# Fitting a nanobody to a helix and strand of blasticidin-S deaminase

A glutamate stands near the end of a short helix in bacterial blasticidin-S deaminase, offering a binder a charged tip, a nonpolar stem and nearby backbone groups. That helix, a neighbouring strand and the target's N-terminus form the site addressed here by a nanobody.

Target sequence: MKPLDFSELLVVAKENLNPKMTARNCEAGHVSCALQTTSGTIYTGVAITVPCGIGFCAEHAAIAAMINNDESRISKLVTVYKDGSILAPCGRCREFISQVDDQNDDCQILLENNIVATLAELLPEKWDKPVF

Starting nanobody: QVQLVESGGGLVQAGGSLRLSCAASGLTDSIKLMGWFRQAPGKEREFVAAIFRSGFTFYADSVKGRFTISRDNSKNTQYLQMNSLKPEDTAVYYCAASSTLNPYREKFYDYWGQGTQVTVSS

Numbering is sequential along each chain and follows no antibody convention. All structures and binding effects described here are computational predictions, not measurements.

The glutamate is target Glu15. At the start, the binder's CDR2 loop lies along its helix, with Phe52, Phe56 and Phe58 covering a stretch from Glu8 to Glu15. CDR3 spans the helix, the N-terminus and the strand that carries target Thr41 and Ile42. Each trial makes one substitution in the current lead, the best design so far, and is carried forward only if it ranks higher.

## Trial 1: Pro103Ile

Pro103Ile, in CDR3, is expected to enhance affinity. The proline only grazes target Ile42, whereas isoleucine lightly touches target Leu4 and Val12. A branched hydrocarbon suits these nonpolar neighbours, but the contacts are faint, and freeing the loop from proline's constraint may also contribute. The variant becomes the current lead.

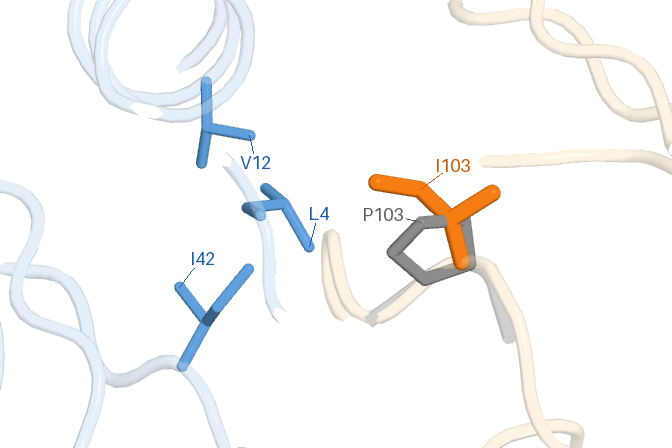
Pro103Ile near target Leu4, Val12 and Ile42, with the old side chain in gray, the new one in orange and target residues in blue. Each close-up shows one of several predicted models, with close polar atoms joined by dashes; the discussion ignores those that don't recur across predictions.

## Trial 2: Tyr104Asp

Tyr104Asp, in CDR3, is predicted to be severely damaging. Tyrosine rests against target Leu4 and hydrogen-bonds to target Glu8; with aspartate, no reliable binding arrangement emerges. A likely reason is that the short carboxylate offers Leu4 little nonpolar surface and replaces Glu8's partner with a like charge.

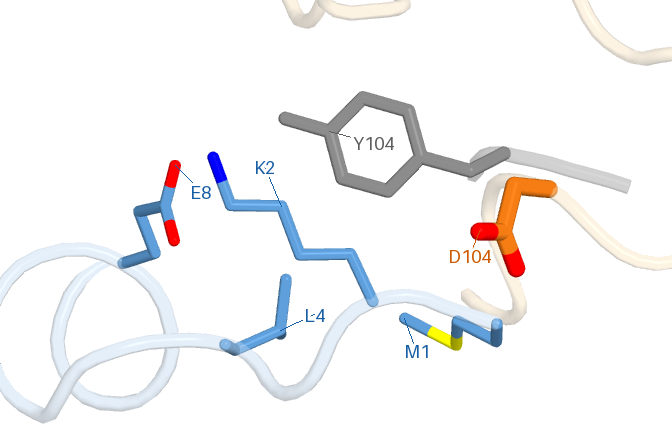
Tyr104Asp with target Met1, Lys2, Leu4 and Glu8.

## Trial 3: Ser54Lys

Ser54Lys, in CDR2, outperforms the current lead in silico. Serine hydrogen-bonds to target Glu15 through both side chain and backbone. Lysine keeps the backbone bond, lies along Glu15 and hydrogen-bonds to the target backbone at Lys14, Glu15 and Leu17. Binder Phe56 also gains contact with Glu15, and Tyr104 settles against target Glu8.

The end of a helix exposes carbonyl oxygens, which lysine's ammonium group probably caps. The substitution is kept.

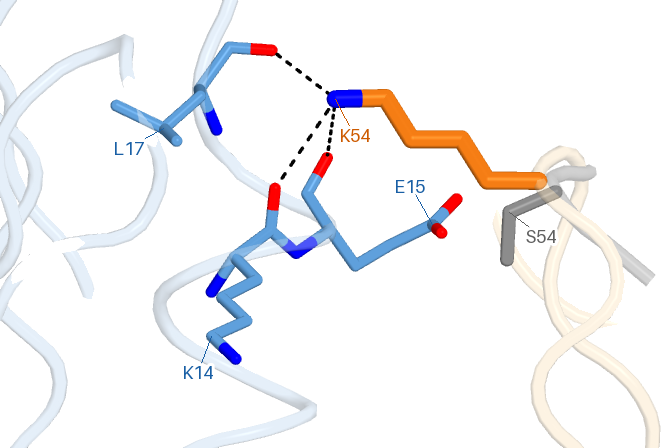
Ser54Lys with target Lys14, Glu15 and Leu17.

## Trial 4: Leu101Arg

Leu101Arg, in CDR3, ranks far lower. Arginine preserves leucine's contacts with target Val12, Glu15 and Asn16 and adds a hydrogen bond to Asn16, while binder Lys54 loses its bond to the backbone of target Lys14. That exchange hardly explains so large a drop. Confining a charged group where leucine fits against the helix may cost more than the new bond repays.

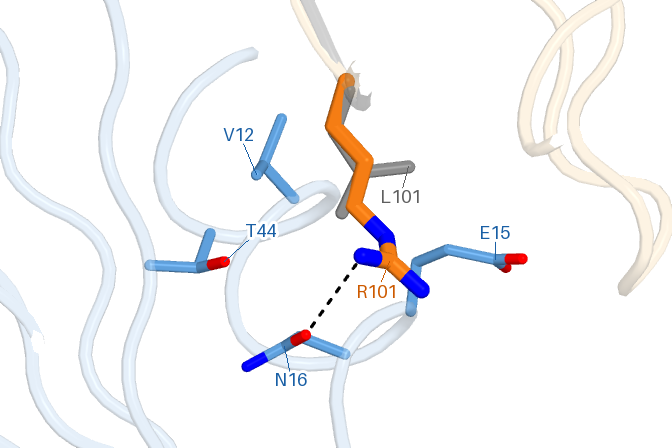
Leu101Arg with target Val12, Glu15, Asn16 and Thr44.

## Trial 5: Tyr104Phe

Tyr104Phe is expected to reduce affinity sharply. Phenylalanine still meets target Leu4 and now touches Met1, but both the hydrogen bond and the packing with target Glu8 disappear. Since the residues differ only by a hydroxyl, that group appears to tether the ring to Glu8.

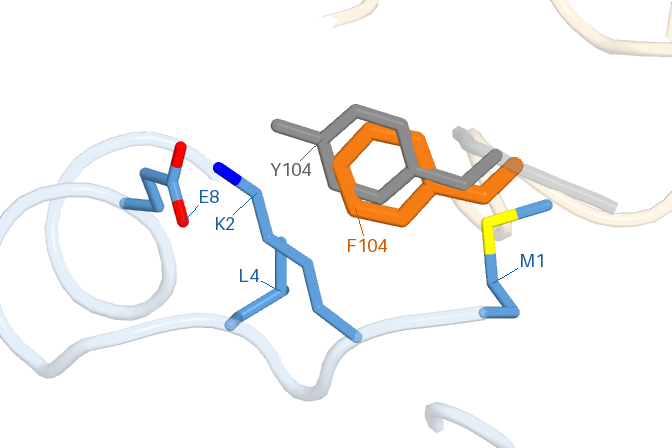
Tyr104Phe with target Met1, Lys2, Leu4 and Glu8.

## Trial 6: Ile103Tyr

Ile103Tyr underperforms by a wide margin in silico. The ring presses on target Leu4, which isoleucine only brushes, but neighbouring binder Tyr104 leaves target Glu8 and hydrogen-bonds to the backbone of target Gly40 instead. The extra bulk seems to improve one local contact by displacing a more valuable one.

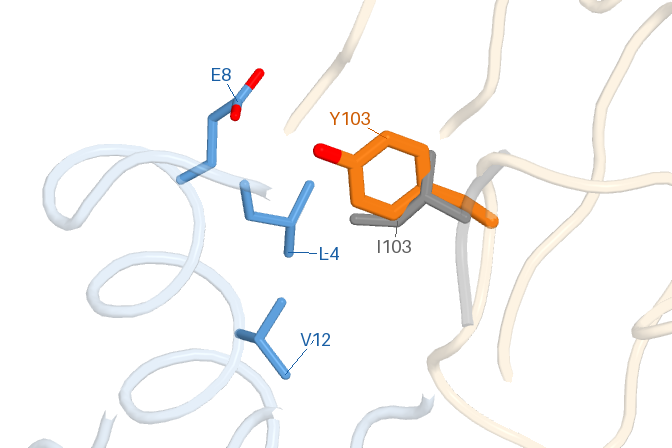
Ile103Tyr with target Leu4, Glu8 and Val12.

## Trial 7: Phe58Ile

Phe58Ile, in CDR2, ranks lower than the current lead. Phenylalanine here covers target Glu8 and Val11, while isoleucine reaches only Glu8. Binder Phe52 also loses target Val12, and binder Leu101 loses Glu15. The smaller side chain probably loosens the fit along the helix.

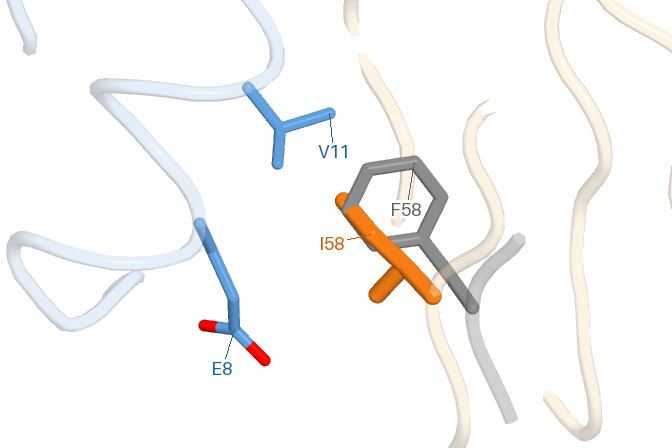
Phe58Ile with target Glu8 and Val11.

## Trial 8: Lys32Arg

Lys32Arg, in CDR1, is predicted to be advantageous. Lysine makes only a glancing contact with target Glu15, whereas arginine hydrogen-bonds to target Asn16. The charge is unchanged, so the benefit plausibly comes from the reach and geometry of the guanidinium group. Arg32 joins Ile103 and Lys54 in the current lead.

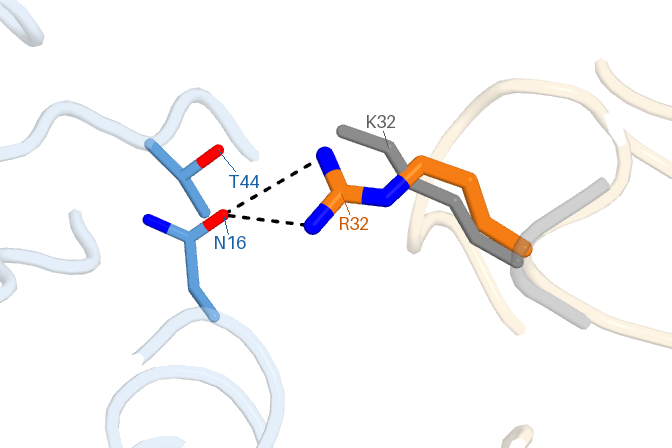
Lys32Arg with target Asn16 and Thr44.

## Trial 9: Lys54Ile

Lys54Ile is expected to reduce affinity greatly. Isoleucine sits against target Lys14 and Glu15 and keeps the bond from its own backbone, but its side chain cannot donate hydrogen bonds to the helix end. Binder Arg53 gains a bond to the Glu15 backbone, yet Phe56 loses Lys14 and Glu15. A salt bridge present in the current lead, between framework Asp61 and target Lys2, also breaks. Nonpolar contact seems a poor replacement for the cap.

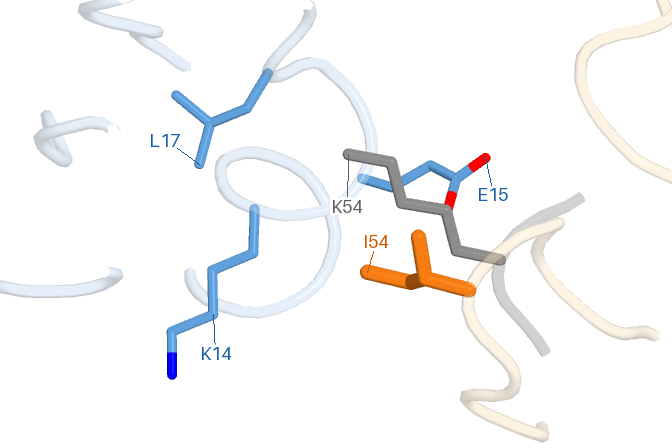
Lys54Ile with target Lys14, Glu15 and Leu17.

## Trial 10: Lys54Ser

Lys54Ser, a return to the starting residue, underperforms in silico. Serine recovers its side-chain bond to target Glu15, but lysine's bonds to the target backbone go, as do binder Phe56's contacts with Lys14 and Glu15. The loss is milder than with isoleucine, suggesting that this position favours a hydrogen-bond donor, preferably a long, charged one.

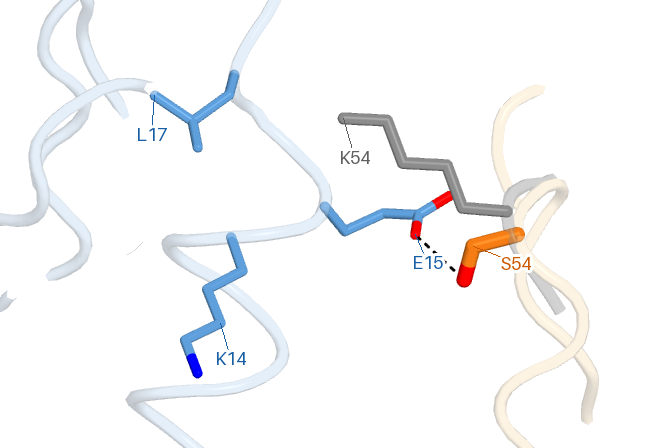
Lys54Ser with target Lys14, Glu15 and Leu17.

## Trial 11: Phe52Arg

Phe52Arg, in CDR2, ranks far below the current lead. The phenyl ring spans target Val11, Val12 and Glu15, and without it the nanobody cannot be placed with confidence. Although arginine could in principle pair with Glu15, its charge presumably sits badly over the valines.

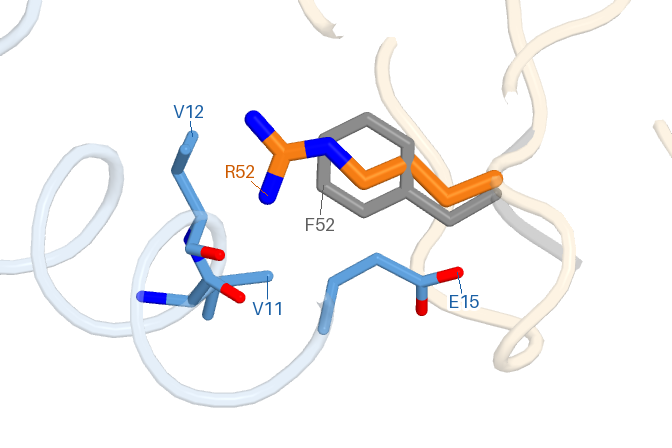
Phe52Arg, laid onto the earlier design's pose, with target Val11, Val12 and Glu15.

## Trial 12: Phe52Leu

Phe52Leu is expected to reduce affinity. Leucine retains target Glu15 but misses Val11 and Val12. Farther away, binder Tyr104 loses its contact with target Leu4 and its bond to Glu8, and the bridge from binder Asp61 to target Lys2 opens. Leucine fares better than arginine, but a broad ring appears necessary to cover this patch fully.

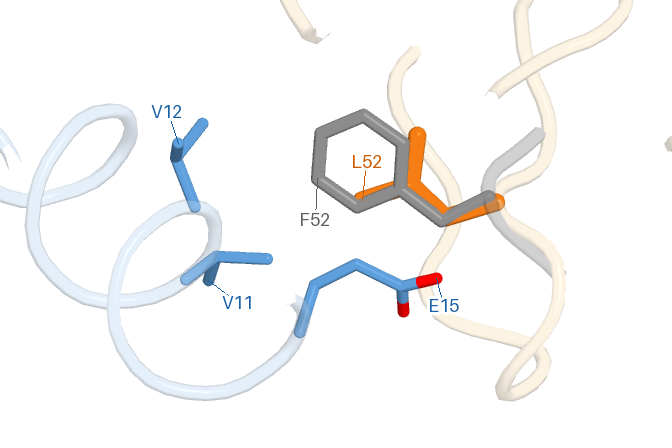
Phe52Leu with target Val11, Val12 and Glu15.

## Trial 13: Arg32Asn

Arg32Asn is predicted to be highly damaging. The bond to target Asn16 is lost, leaving a faint touch on Glu15. Asparagine is probably too short to take arginine's place. The original lysine made the same faint contact at less apparent cost, so contacts alone do not explain the size of the drop; losing positive charge near Glu15 may add to it.

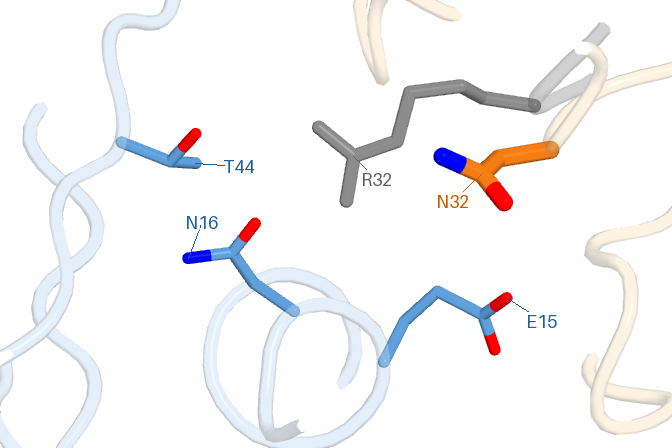
Arg32Asn with target Glu15, Asn16 and Thr44.

## Trial 14: Asn102Leu

Asn102Leu, in CDR3, falls far lower in the ranking. Asparagine lies against target Ile42 and hydrogen-bonds to its backbone, while the leucine variant yields no trustworthy model of the complex. Leucine is similar in size but has no amide, which suggests that this polar link fastens CDR3 to the strand.

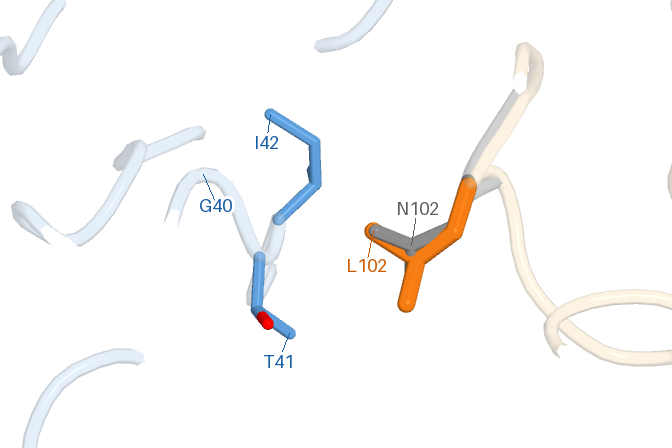
Asn102Leu, laid onto the earlier design's pose, with target Gly40, Thr41 and Ile42.

## Trial 15: Phe58Trp

Phe58Trp underperforms markedly in silico. Tryptophan keeps phenylalanine's contact with target Glu8 and extends to Ser7, and binder Ile103 also meets Glu8. However, binder Phe52 loses target Val12, Tyr104 loses Leu4, and Asp61 loses its salt bridge to Lys2. The larger ring probably shifts the binder on the helix. With isoleucine also ranking lower, phenylalanine looks the best fit of those tried.

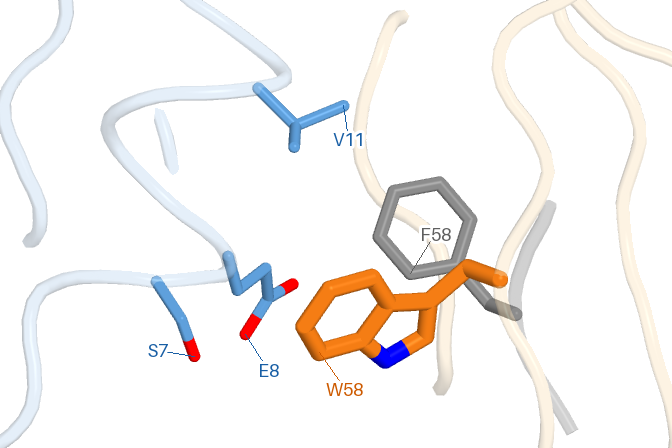
Phe58Trp with target Ser7, Glu8 and Val11.

## Trial 16: Phe56Val

Phe56Val, in CDR2, is predicted to be damaging. Phenylalanine stretches across target Val11, Lys14 and Glu15, but valine touches only Val11. Binder Phe58 and Tyr104 also cease to pack against target Glu8. The ring's value probably lies in reaching the nonpolar stems of the charged residues as well as the valine.

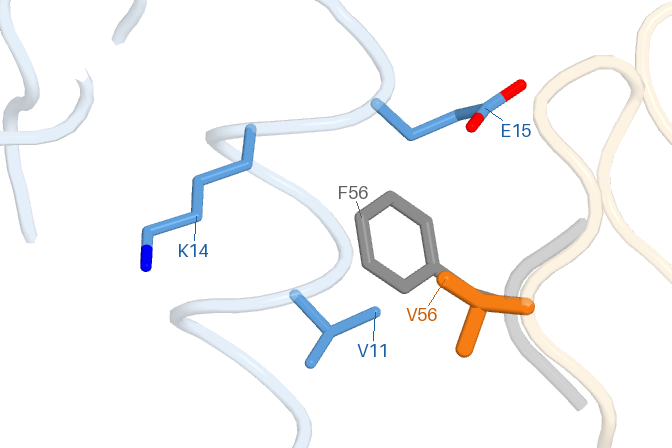
Phe56Val with target Val11, Lys14 and Glu15.

## Trial 17: Tyr104Phe

Tyr104Phe, now tested with Arg32 in place, again ranks far lower. The ring lies against target Lys2 and Leu4, having given up tyrosine's packing and hydrogen bond with Glu8. The repeated result supports the inference that the hydroxyl is needed, and that the gain at position 32 cannot make up for it.

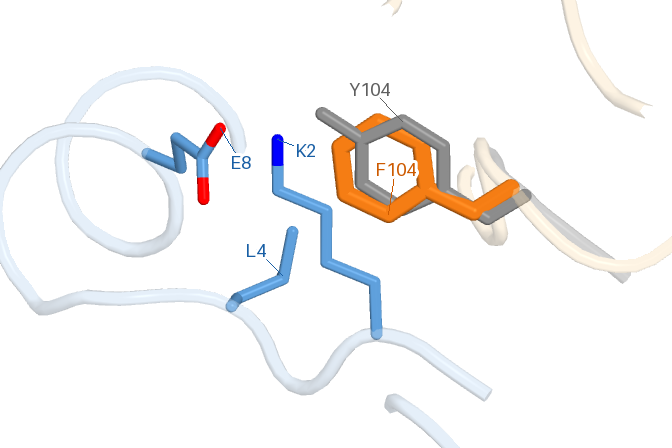
Tyr104Phe with target Lys2, Leu4 and Glu8.

## Trial 18: Phe52Lys

Phe52Lys is expected to reduce affinity severely. With the ring removed from target Val11, Val12 and Glu15, the prediction settles on no dependable complex, as with arginine. Lysine is favoured at position 54, but here its charge would face nonpolar side chains, a likely reason for the opposite result.

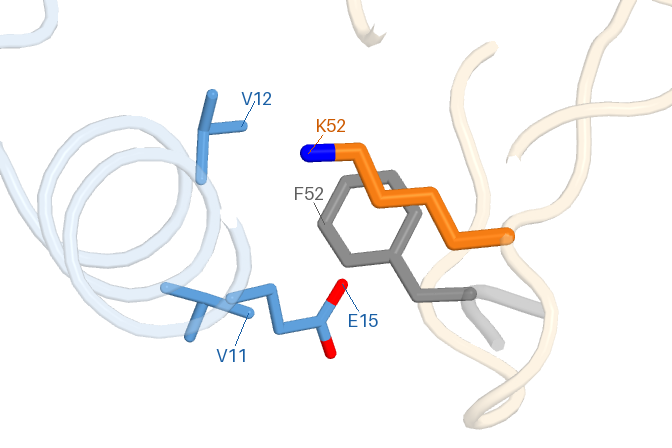
Phe52Lys, laid onto the earlier design's pose, with target Val11, Val12 and Glu15.

## What the target favours

The best design carries Lys32Arg, Ser54Lys and Pro103Ile. It ranks far higher than the starting nanobody, and its interface is predicted with confidence.

Final nanobody: QVQLVESGGGLVQAGGSLRLSCAASGLTDSIRLMGWFRQAPGKEREFVAAIFRKGFTFYADSVKGRFTISRDNSKNTQYLQMNSLKPEDTAVYYCAASSTLNIYREKFYDYWGQGTQVTVSS

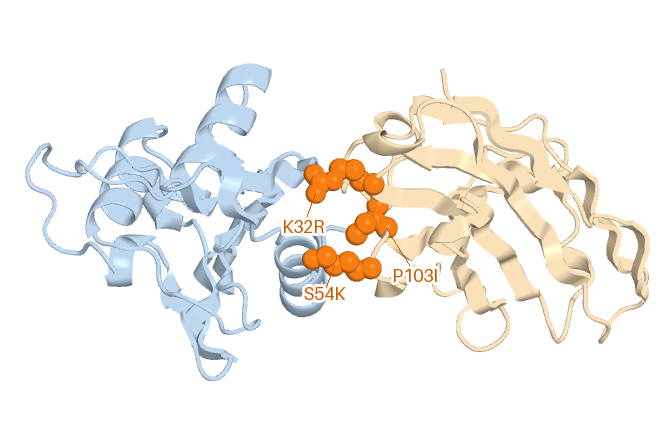
The final complex, with the target in pale blue, the binder in pale orange and the side chains that differ from the start as orange spheres.

Along the helix, the predictions favour nonpolar cover of the right size. Binder Phe52 lies over target Val11, Val12 and Glu15, flanked by Phe56 and Phe58, while Leu101 sits beside Val12 and Asn16. Around the helix end they favour long, positively charged donors: Lys54 for the target backbone and Arg32 for target Asn16.

In CDR3, they favour an amide at 102 for the backbone of target Ile42, a moderate hydrophobic residue at 103, and tyrosine at 104 to link target Leu4 and Glu8. Binder Arg105 and Phe108 also engage the region around target Thr41, though neither is varied in these trials.

The changes to avoid, by these predictions, are positive charge at 52 or 101, smaller side chains in place of the CDR2 phenylalanines, extra bulk at 58 or 103, and loss of the hydrogen-bonding groups at 32, 54, 102 or 104. A new contact appears most useful when it leaves the neighbouring ones in place.